Side-chain substitutions in a minibinder against a Nocardia endonuclease/exonuclease/phosphatase family protein

The target was a Nocardia protein of the endonuclease/exonuclease/phosphatase family, or possibly one domain of it.

Target sequence: MQANLLFDGADPRALVEQVRARKVGVLTVNELTPAAVEMLGRAGLDEVLPHRYLSPGRTATGTGIWSSYPLSDTVEFDGFVLNQLAATAHITDVGPVRVFAFHPVPPVYGTRVWADELARLRGILERSPADPPVIVGGDFNATYDHAQFRAMLSGRFGDAAEQAGAGHLVTYPTDKPIPPLIGIDHILLAGGRAAEVSAVGLPGADHRALVARVHLDRERR

Starting binder, 89 residues: GRRYFIDIRVEDIEDTDDYRVRIYYNPNGNDEDDYKEFEFLVDKDNDFRGIFSNLIMLYMYYEKRGADKRFLKVVRNAIRKFLRLIRRQ

Predicted starting complex, target first:
Amino acid sequence: MQANLLFDGADPRALVEQVRARKVGVLTVNELTPAAVEMLGRAGLDEVLPHRYLSPGRTATGTGIWSSYPLSDTVEFDGFVLNQLAATAHITDVGPVRVFAFHPVPPVYGTRVWADELARLRGILERSPADPPVIVGGDFNATYDHAQFRAMLSGRFGDAAEQAGAGHLVTYPTDKPIPPLIGIDHILLAGGRAAEVSAVGLPGADHRALVARVHLDRERR
Amino acid sequence: GRRYFIDIRVEDIEDTDDYRVRIYYNPNGNDEDDYKEFEFLVDKDNDFRGIFSNLIMLYMYYEKRGADKRFLKVVRNAIRKFLRLIRRQ
Repeated sequence: MQANLLFDGADPRALVEQVRARKVGVLTVNELTPAAVEMLGRAGLDEVLPHRYLSPGRTATGTGIWSSYPLSDTVEFDGFVLNQLAATAHITDVGPVRVFAFHPVPPVYGTRVWADELARLRGILERSPADPPVIVGGDFNATYDHAQFRAMLSGRFGDAAEQAGAGHLVTYPTDKPIPPLIGIDHILLAGGRAAEVSAVGLPGADHRALVARVHLDRERR
Repeated sequence: GRRYFIDIRVEDIEDTDDYRVRIYYNPNGNDEDDYKEFEFLVDKDNDFRGIFSNLIMLYMYYEKRGADKRFLKVVRNAIRKFLRLIRRQ
């Protein structure tokens, strides 16, 4: 599951209920604040997803990974305006899976910085080993219509929604009297495939969350 | 008085699959010498959709920061133009 929380705007009980109802094993979160961490904990998130690697921030910078599986090899990448994280989840019956939580800046922040951050995130993914399988969740601040985003899908990484036949899921904005218009939140996969992907409402936020059911290649070692 | 604008320029890049788009805008209503610019590439097959997406992100970014309603109206009008162009495709 991938969710941009709009700081502490997202209803923590609604998020945890989605995690429970969908049996989410891995959650990536953008715009994570210390207040949101505390509210999610009180709503029961740590009971359902007891393993976590968090880098919260006061504004848009914070990012986090929650997991029902143990996490190791945690990394926060330097040189980005917002926080970018990785961790290895040890998924039962699959083995190690590399999880990235990405949040590059929006293009309005600065188009050169935006394009540079997308290119550097692509480089991180390309340097990732072919084993283990990889899951990427993020608010990429980019759609399929942006060449900078499509460049990430060259090679072994694919978009979960496209793989599942869900098309181009719209996620943003959700805080207007009209339905969301653009899809800037994505889940990417390498070493597996998505069977189902849906965009689900996240009360209090301005993004829909993405939930994917995936089949990952099993560890050979 | 303050004048607000958004100017969108599209350049065909020969021998590529992309257009170069440049957007010039003045969120504070300053004179023409105090404007912002952002540039991006869009796929020639989806030329209006990428522009529409970036206009949505521009609008939401400045609306959340309390930008002048006259600026937001100029951006909203541009959004409506590109939505109509997309619907004709």

The site combined nonpolar target residues (P107, V108, W114, L181, I182) with polar and charged ones (D145, H146, R150, D175, K176, D206). The binder met it mainly through its first helix and third strand. All structures and binding changes were computed predictions rather than measurements. Each design was made from the best binder so far, termed the parent sequence, and compared with it.

(1) The binder was changed from D to Q at position 43 and S to I at position 53. Strand residue D43 had formed a salt bridge with target R150, and helical S53 had rested against target I182. Binding was expected to decrease. Q43 touched R150 without pairing charges, I53 reached target D145 as well as I182, and binder F40 lost target W114. Crowding by isoleucine may have contributed, but neither substitution was tested alone.

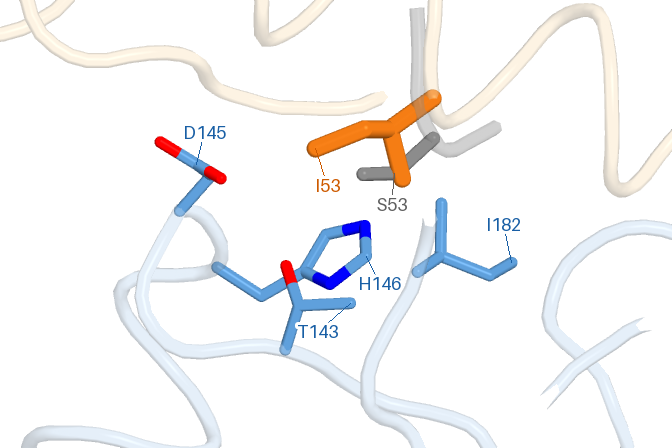
S53I with target T143, D145, H146 and I182; in close-ups the old side chain is gray, the new one orange and target residues blue. Only one of the repeated predictions is pictured each time, with dashes for its possible hydrogen bonds; the description keeps to bonds found in a majority of the models.

(2) A substitution of K to R at position 64 altered a helical residue paired with target D206. No clear change in binding was predicted. Arginine bridged both target D175 and D206, suggesting that either positive side chain suited this acidic patch.

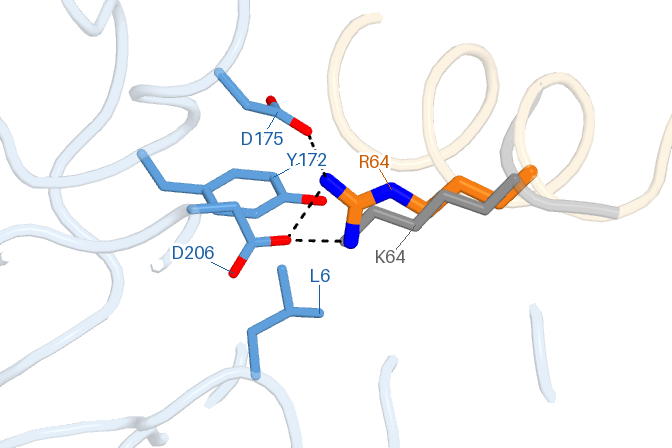
K64R with target L6, Y172, D175 and D206.

(3) The first helix received F to V at position 52 and N to Q at position 54. F52 had lain against target L181 and I182, while N54 had hydrogen-bonded to target H146. This design was predicted to bind far more weakly. It could not be placed reliably on the target, so its contacts were unknown and neither substitution could be singled out.

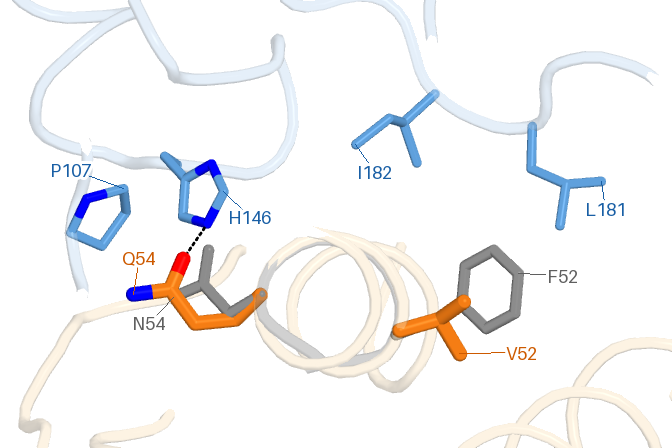
N54Q and F52V with target P107, H146, L181 and I182.

(4) M to D at position 60 replaced a helical side chain lying against target Y172, P173 and K176. Predicted affinity was essentially unchanged. Aspartate hydrogen-bonded to Y172 and formed a salt bridge with K176, but approached the like charges of target D175 and D206. Attraction and repulsion may have cancelled.

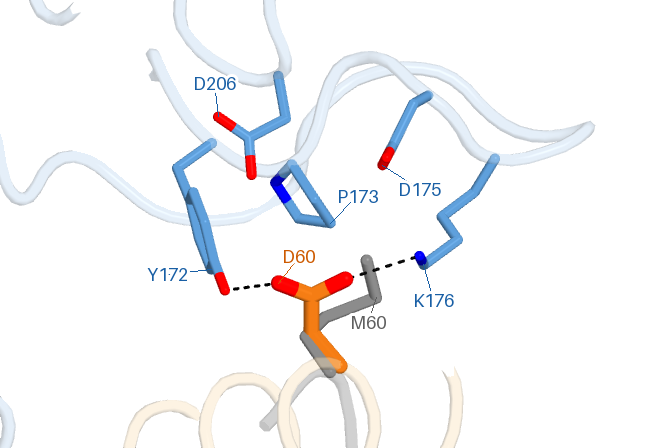
M60D with target Y172, P173, D175, K176 and D206.

(5) D to G at position 43 removed the side chain paired with target R150. In the model, complex formation was largely unaffected. Glycine only grazed target D145 and R150, so the salt bridge appeared dispensable. This pointed tentatively to I53 as the liability in design 1.

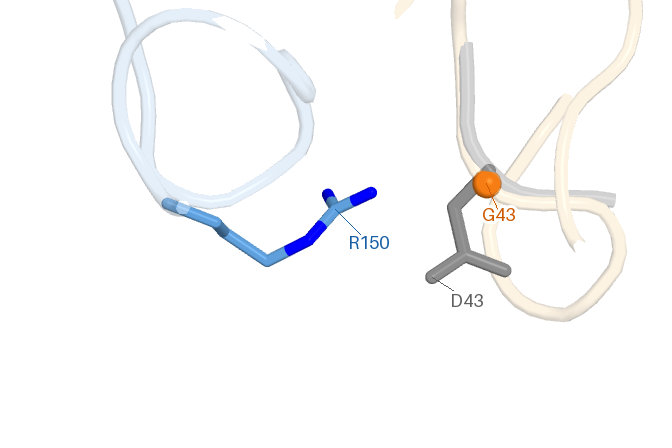
D43G with target R150.

(6) This design combined E to D at position 39 with F to L at position 52. The backbone of strand residue E39 had hydrogen-bonded to target T111, and F52 had covered target L181 and I182. Binding was expected to stay level. D39 scarcely reached T111 and L52 made no persistent contact, while binder I56 gained target P173. Neither original contact seemed essential.

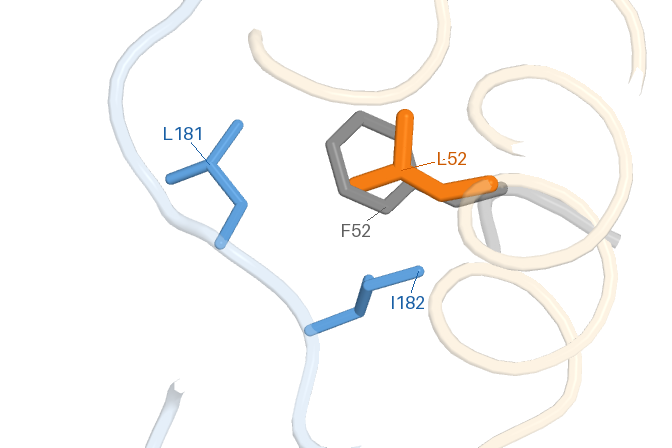
F52L with target L181 and I182.

(7) The substitutions were F to I at position 38 and E to R at position 63. Strand residue F38 had contacted target P107 and T111, and helical E63 had paired with target K176. Predicted binding showed little movement. I38 met target V108, and R63 lay against K176 despite their like charges. A new backbone hydrogen bond between binder L41 and target A147 may have offset the losses. The starting binder remained the parent sequence.

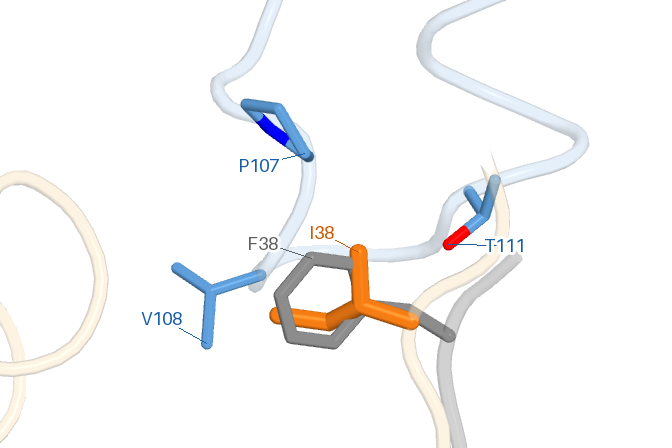
F38I with target P107, V108 and T111.

(8) The first helix received S to A at position 53 and L to I at position 58, where the old residues had touched target I182 and V108, respectively. The design was predicted to be a stronger binder and became the parent sequence. Both contacts persisted, and binder L41 gained packing and a backbone hydrogen bond with target A147. Alanine, small and helix-favoring, plausibly suited the nonpolar I182, although the credit could not be divided between the substitutions.

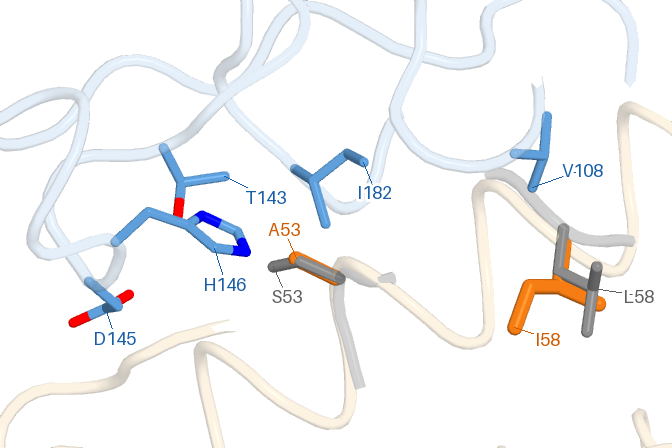
S53A and L58I with target V108, T143, D145, H146 and I182.

(9) N to D at position 54 altered the helical hydrogen-bond partner of target H146. Predicted affinity rose, and the substitution was carried forward. D54 kept the bond, while binder F40 gained target P107 and T111. A carboxylate may have been a better acceptor for the histidine than an amide of similar size.

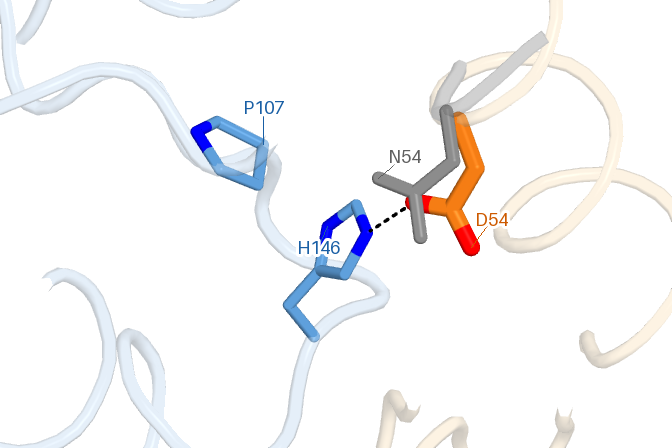
N54D with target P107 and H146.

(10) R to W at position 76 changed a second-helix residue with no lasting target contact. The model indicated that this disfavored complex formation. Tryptophan also stayed clear of the target, so the contacts offered no explanation.

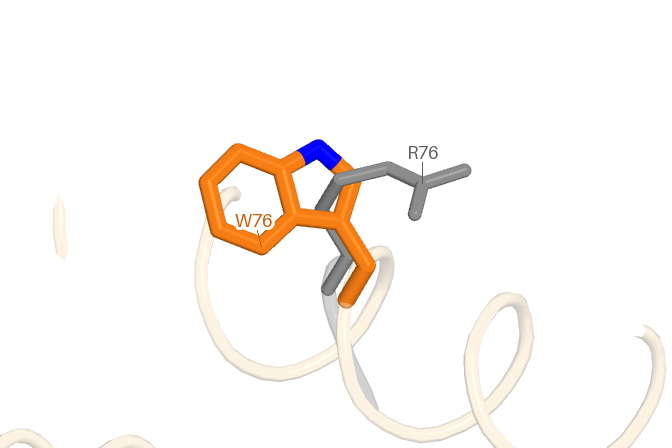
R76W, with no target residue near enough to be drawn.

(11) L to P at position 41 accompanied R to Y at position 49. L41 had bonded to the backbone of target A147 and touched Q148, while helical R49 had lain against target D145. Binding was expected to decline. Y49 retained D145, but P41 disengaged, and binder D43 lost its backbone bond to D145. Proline lacks an amide hydrogen and probably disrupted the strand's pairing, though its effect was not isolated.

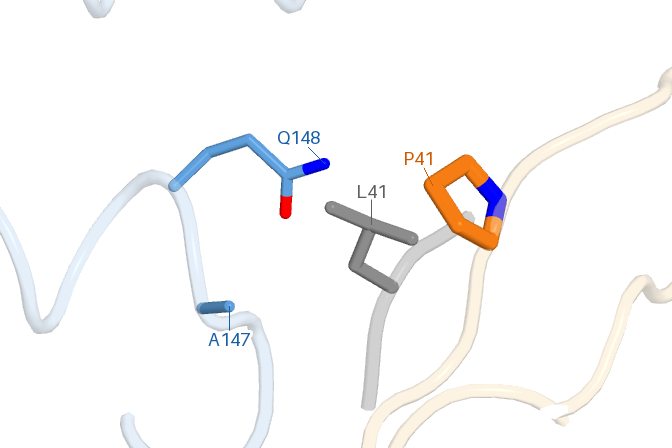
L41P with target A147 and Q148.

(12) M to V at position 57 shortened a helical side chain touching target P107. Predicted binding fell sharply. Valine still touched P107, and neighboring contacts changed only modestly, leaving the size of the loss unexplained by contacts. A short, branched residue may have filled the space less well and suited the helix poorly.

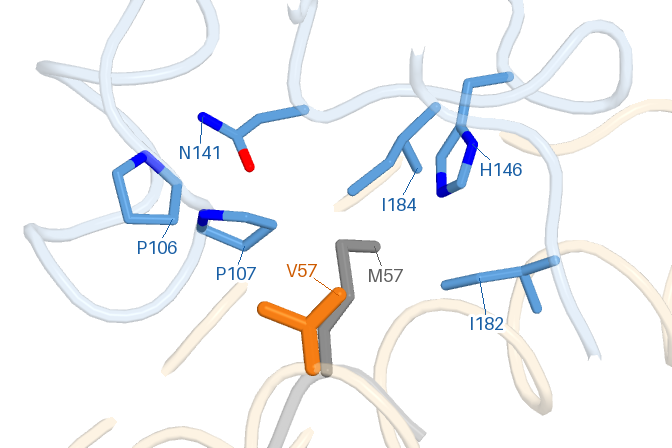
M57V with target P106, P107, N141, H146, I182 and I184.

(13) F to Y at position 40 added a hydroxyl to a strand residue nestled against target P107, T111 and W114. The design was predicted to be a weaker binder. Y40 exchanged those partners for target H146, and the backbone bonds from binder L41 and D43 to target A147 and D145 disappeared. The larger side chain may have displaced the strand.

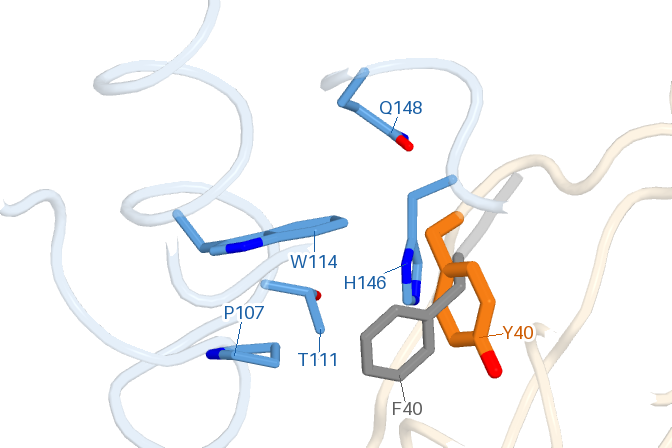
F40Y with target P107, T111, W114, H146 and Q148.

(14) Y to R at position 25 replaced a second-strand residue that only brushed target V108. Predicted affinity dropped. R25 made no stable contact, the binder shifted, and its F38 lost target P107, V108 and T111. Tyrosine may have supported the interface indirectly.

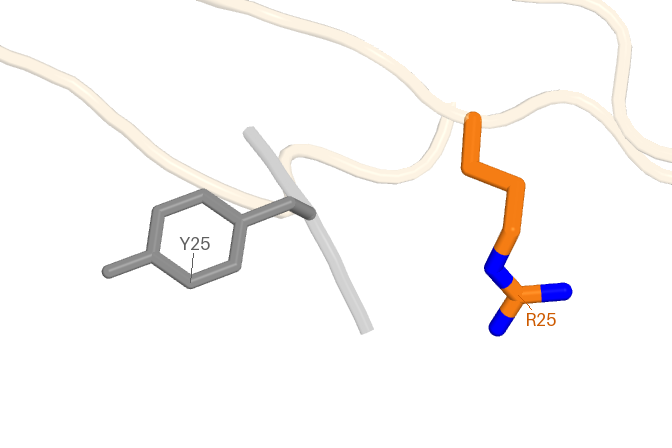
Y25R, with the old binder overlaid on the new pose and no target residue near enough to be drawn.

(15) D to E at position 18 was paired with E to A at position 63. Second-strand D18 had grazed target A147, and E63 had formed a salt bridge with target K176. Complex formation was predicted to be strongly disfavored. E18 remained peripheral, A63 lost contact, and binder F40 and D43 lost some of their interactions. Because design 7 had tolerated losing the same salt bridge, that loss alone was an incomplete explanation.

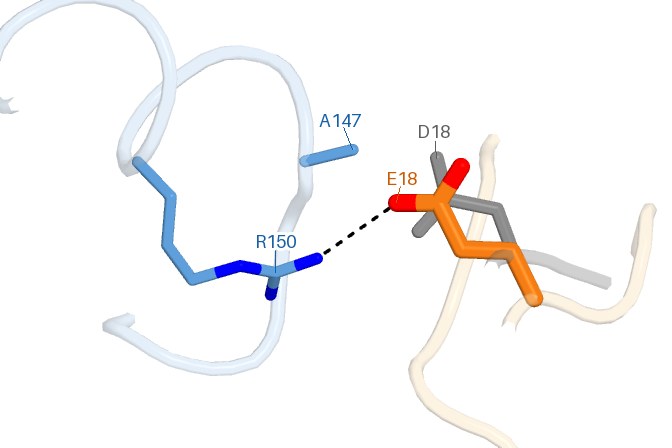
D18E with target A147 and R150.

(16) T was substituted for F at position 40, replacing the ring that lay against target P107, T111 and W114. Binding was expected to increase, and the substitution was retained. T40 touched W114 and target H146, binder L41 gained a backbone hydrogen bond to target Q148, and binder Y62 gained target V108. Unlike tyrosine, the compact, strand-favoring threonine may have let the strand settle closer.

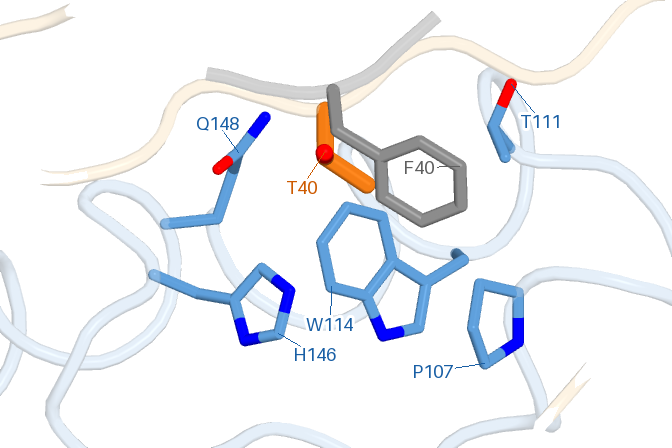
F40T with target P107, T111, W114, H146 and Q148.

Design 16 was the best overall, carrying F40T, S53A, N54D and L58I. Its interface was modelled with confidence, and its predicted binding far exceeded that of the starting binder.

Final sequence: GRRYFIDIRVEDIEDTDDYRVRIYYNPNGNDEDDYKEFETLVDKDNDFRGIFADLIMIYMYYEKRGADKRFLKVVRNAIRKFLRLIRRQ

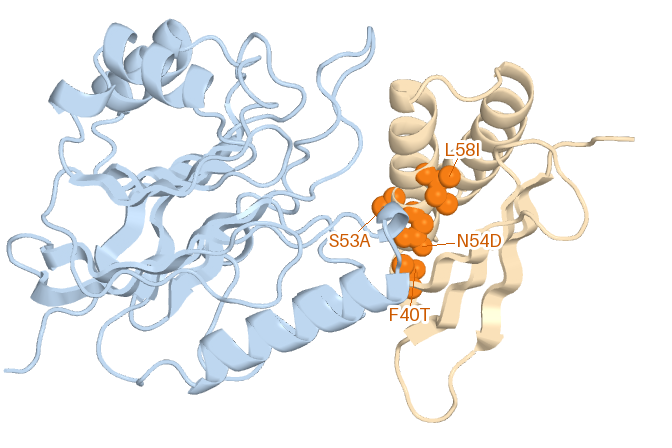
The final complex, with the target pale blue, the binder pale orange and side chains differing from the start shown as orange spheres.

Overall, the predictions favored a binder strand whose backbone at positions 41 and 43 bonded to target D145, A147 and Q148, with a compact threonine at position 40 beside target W114. On the helix, they favored aspartate at position 54 for target H146, methionine at 57 against target P107, and alanine at 53 together with isoleucine at 58 against target I182 and V108. Position 64 accepted either lysine or arginine near target D175 and D206, and position 60 and the side chain at 43 showed some latitude. The predictions argued against tyrosine at 40, valine at 57, arginine at 25 and tryptophan at 76. Proline at 41, isoleucine at 53, and the combinations F52V with N54Q and D18E with E63A were also disfavored, although these were assessed only in paired substitutions.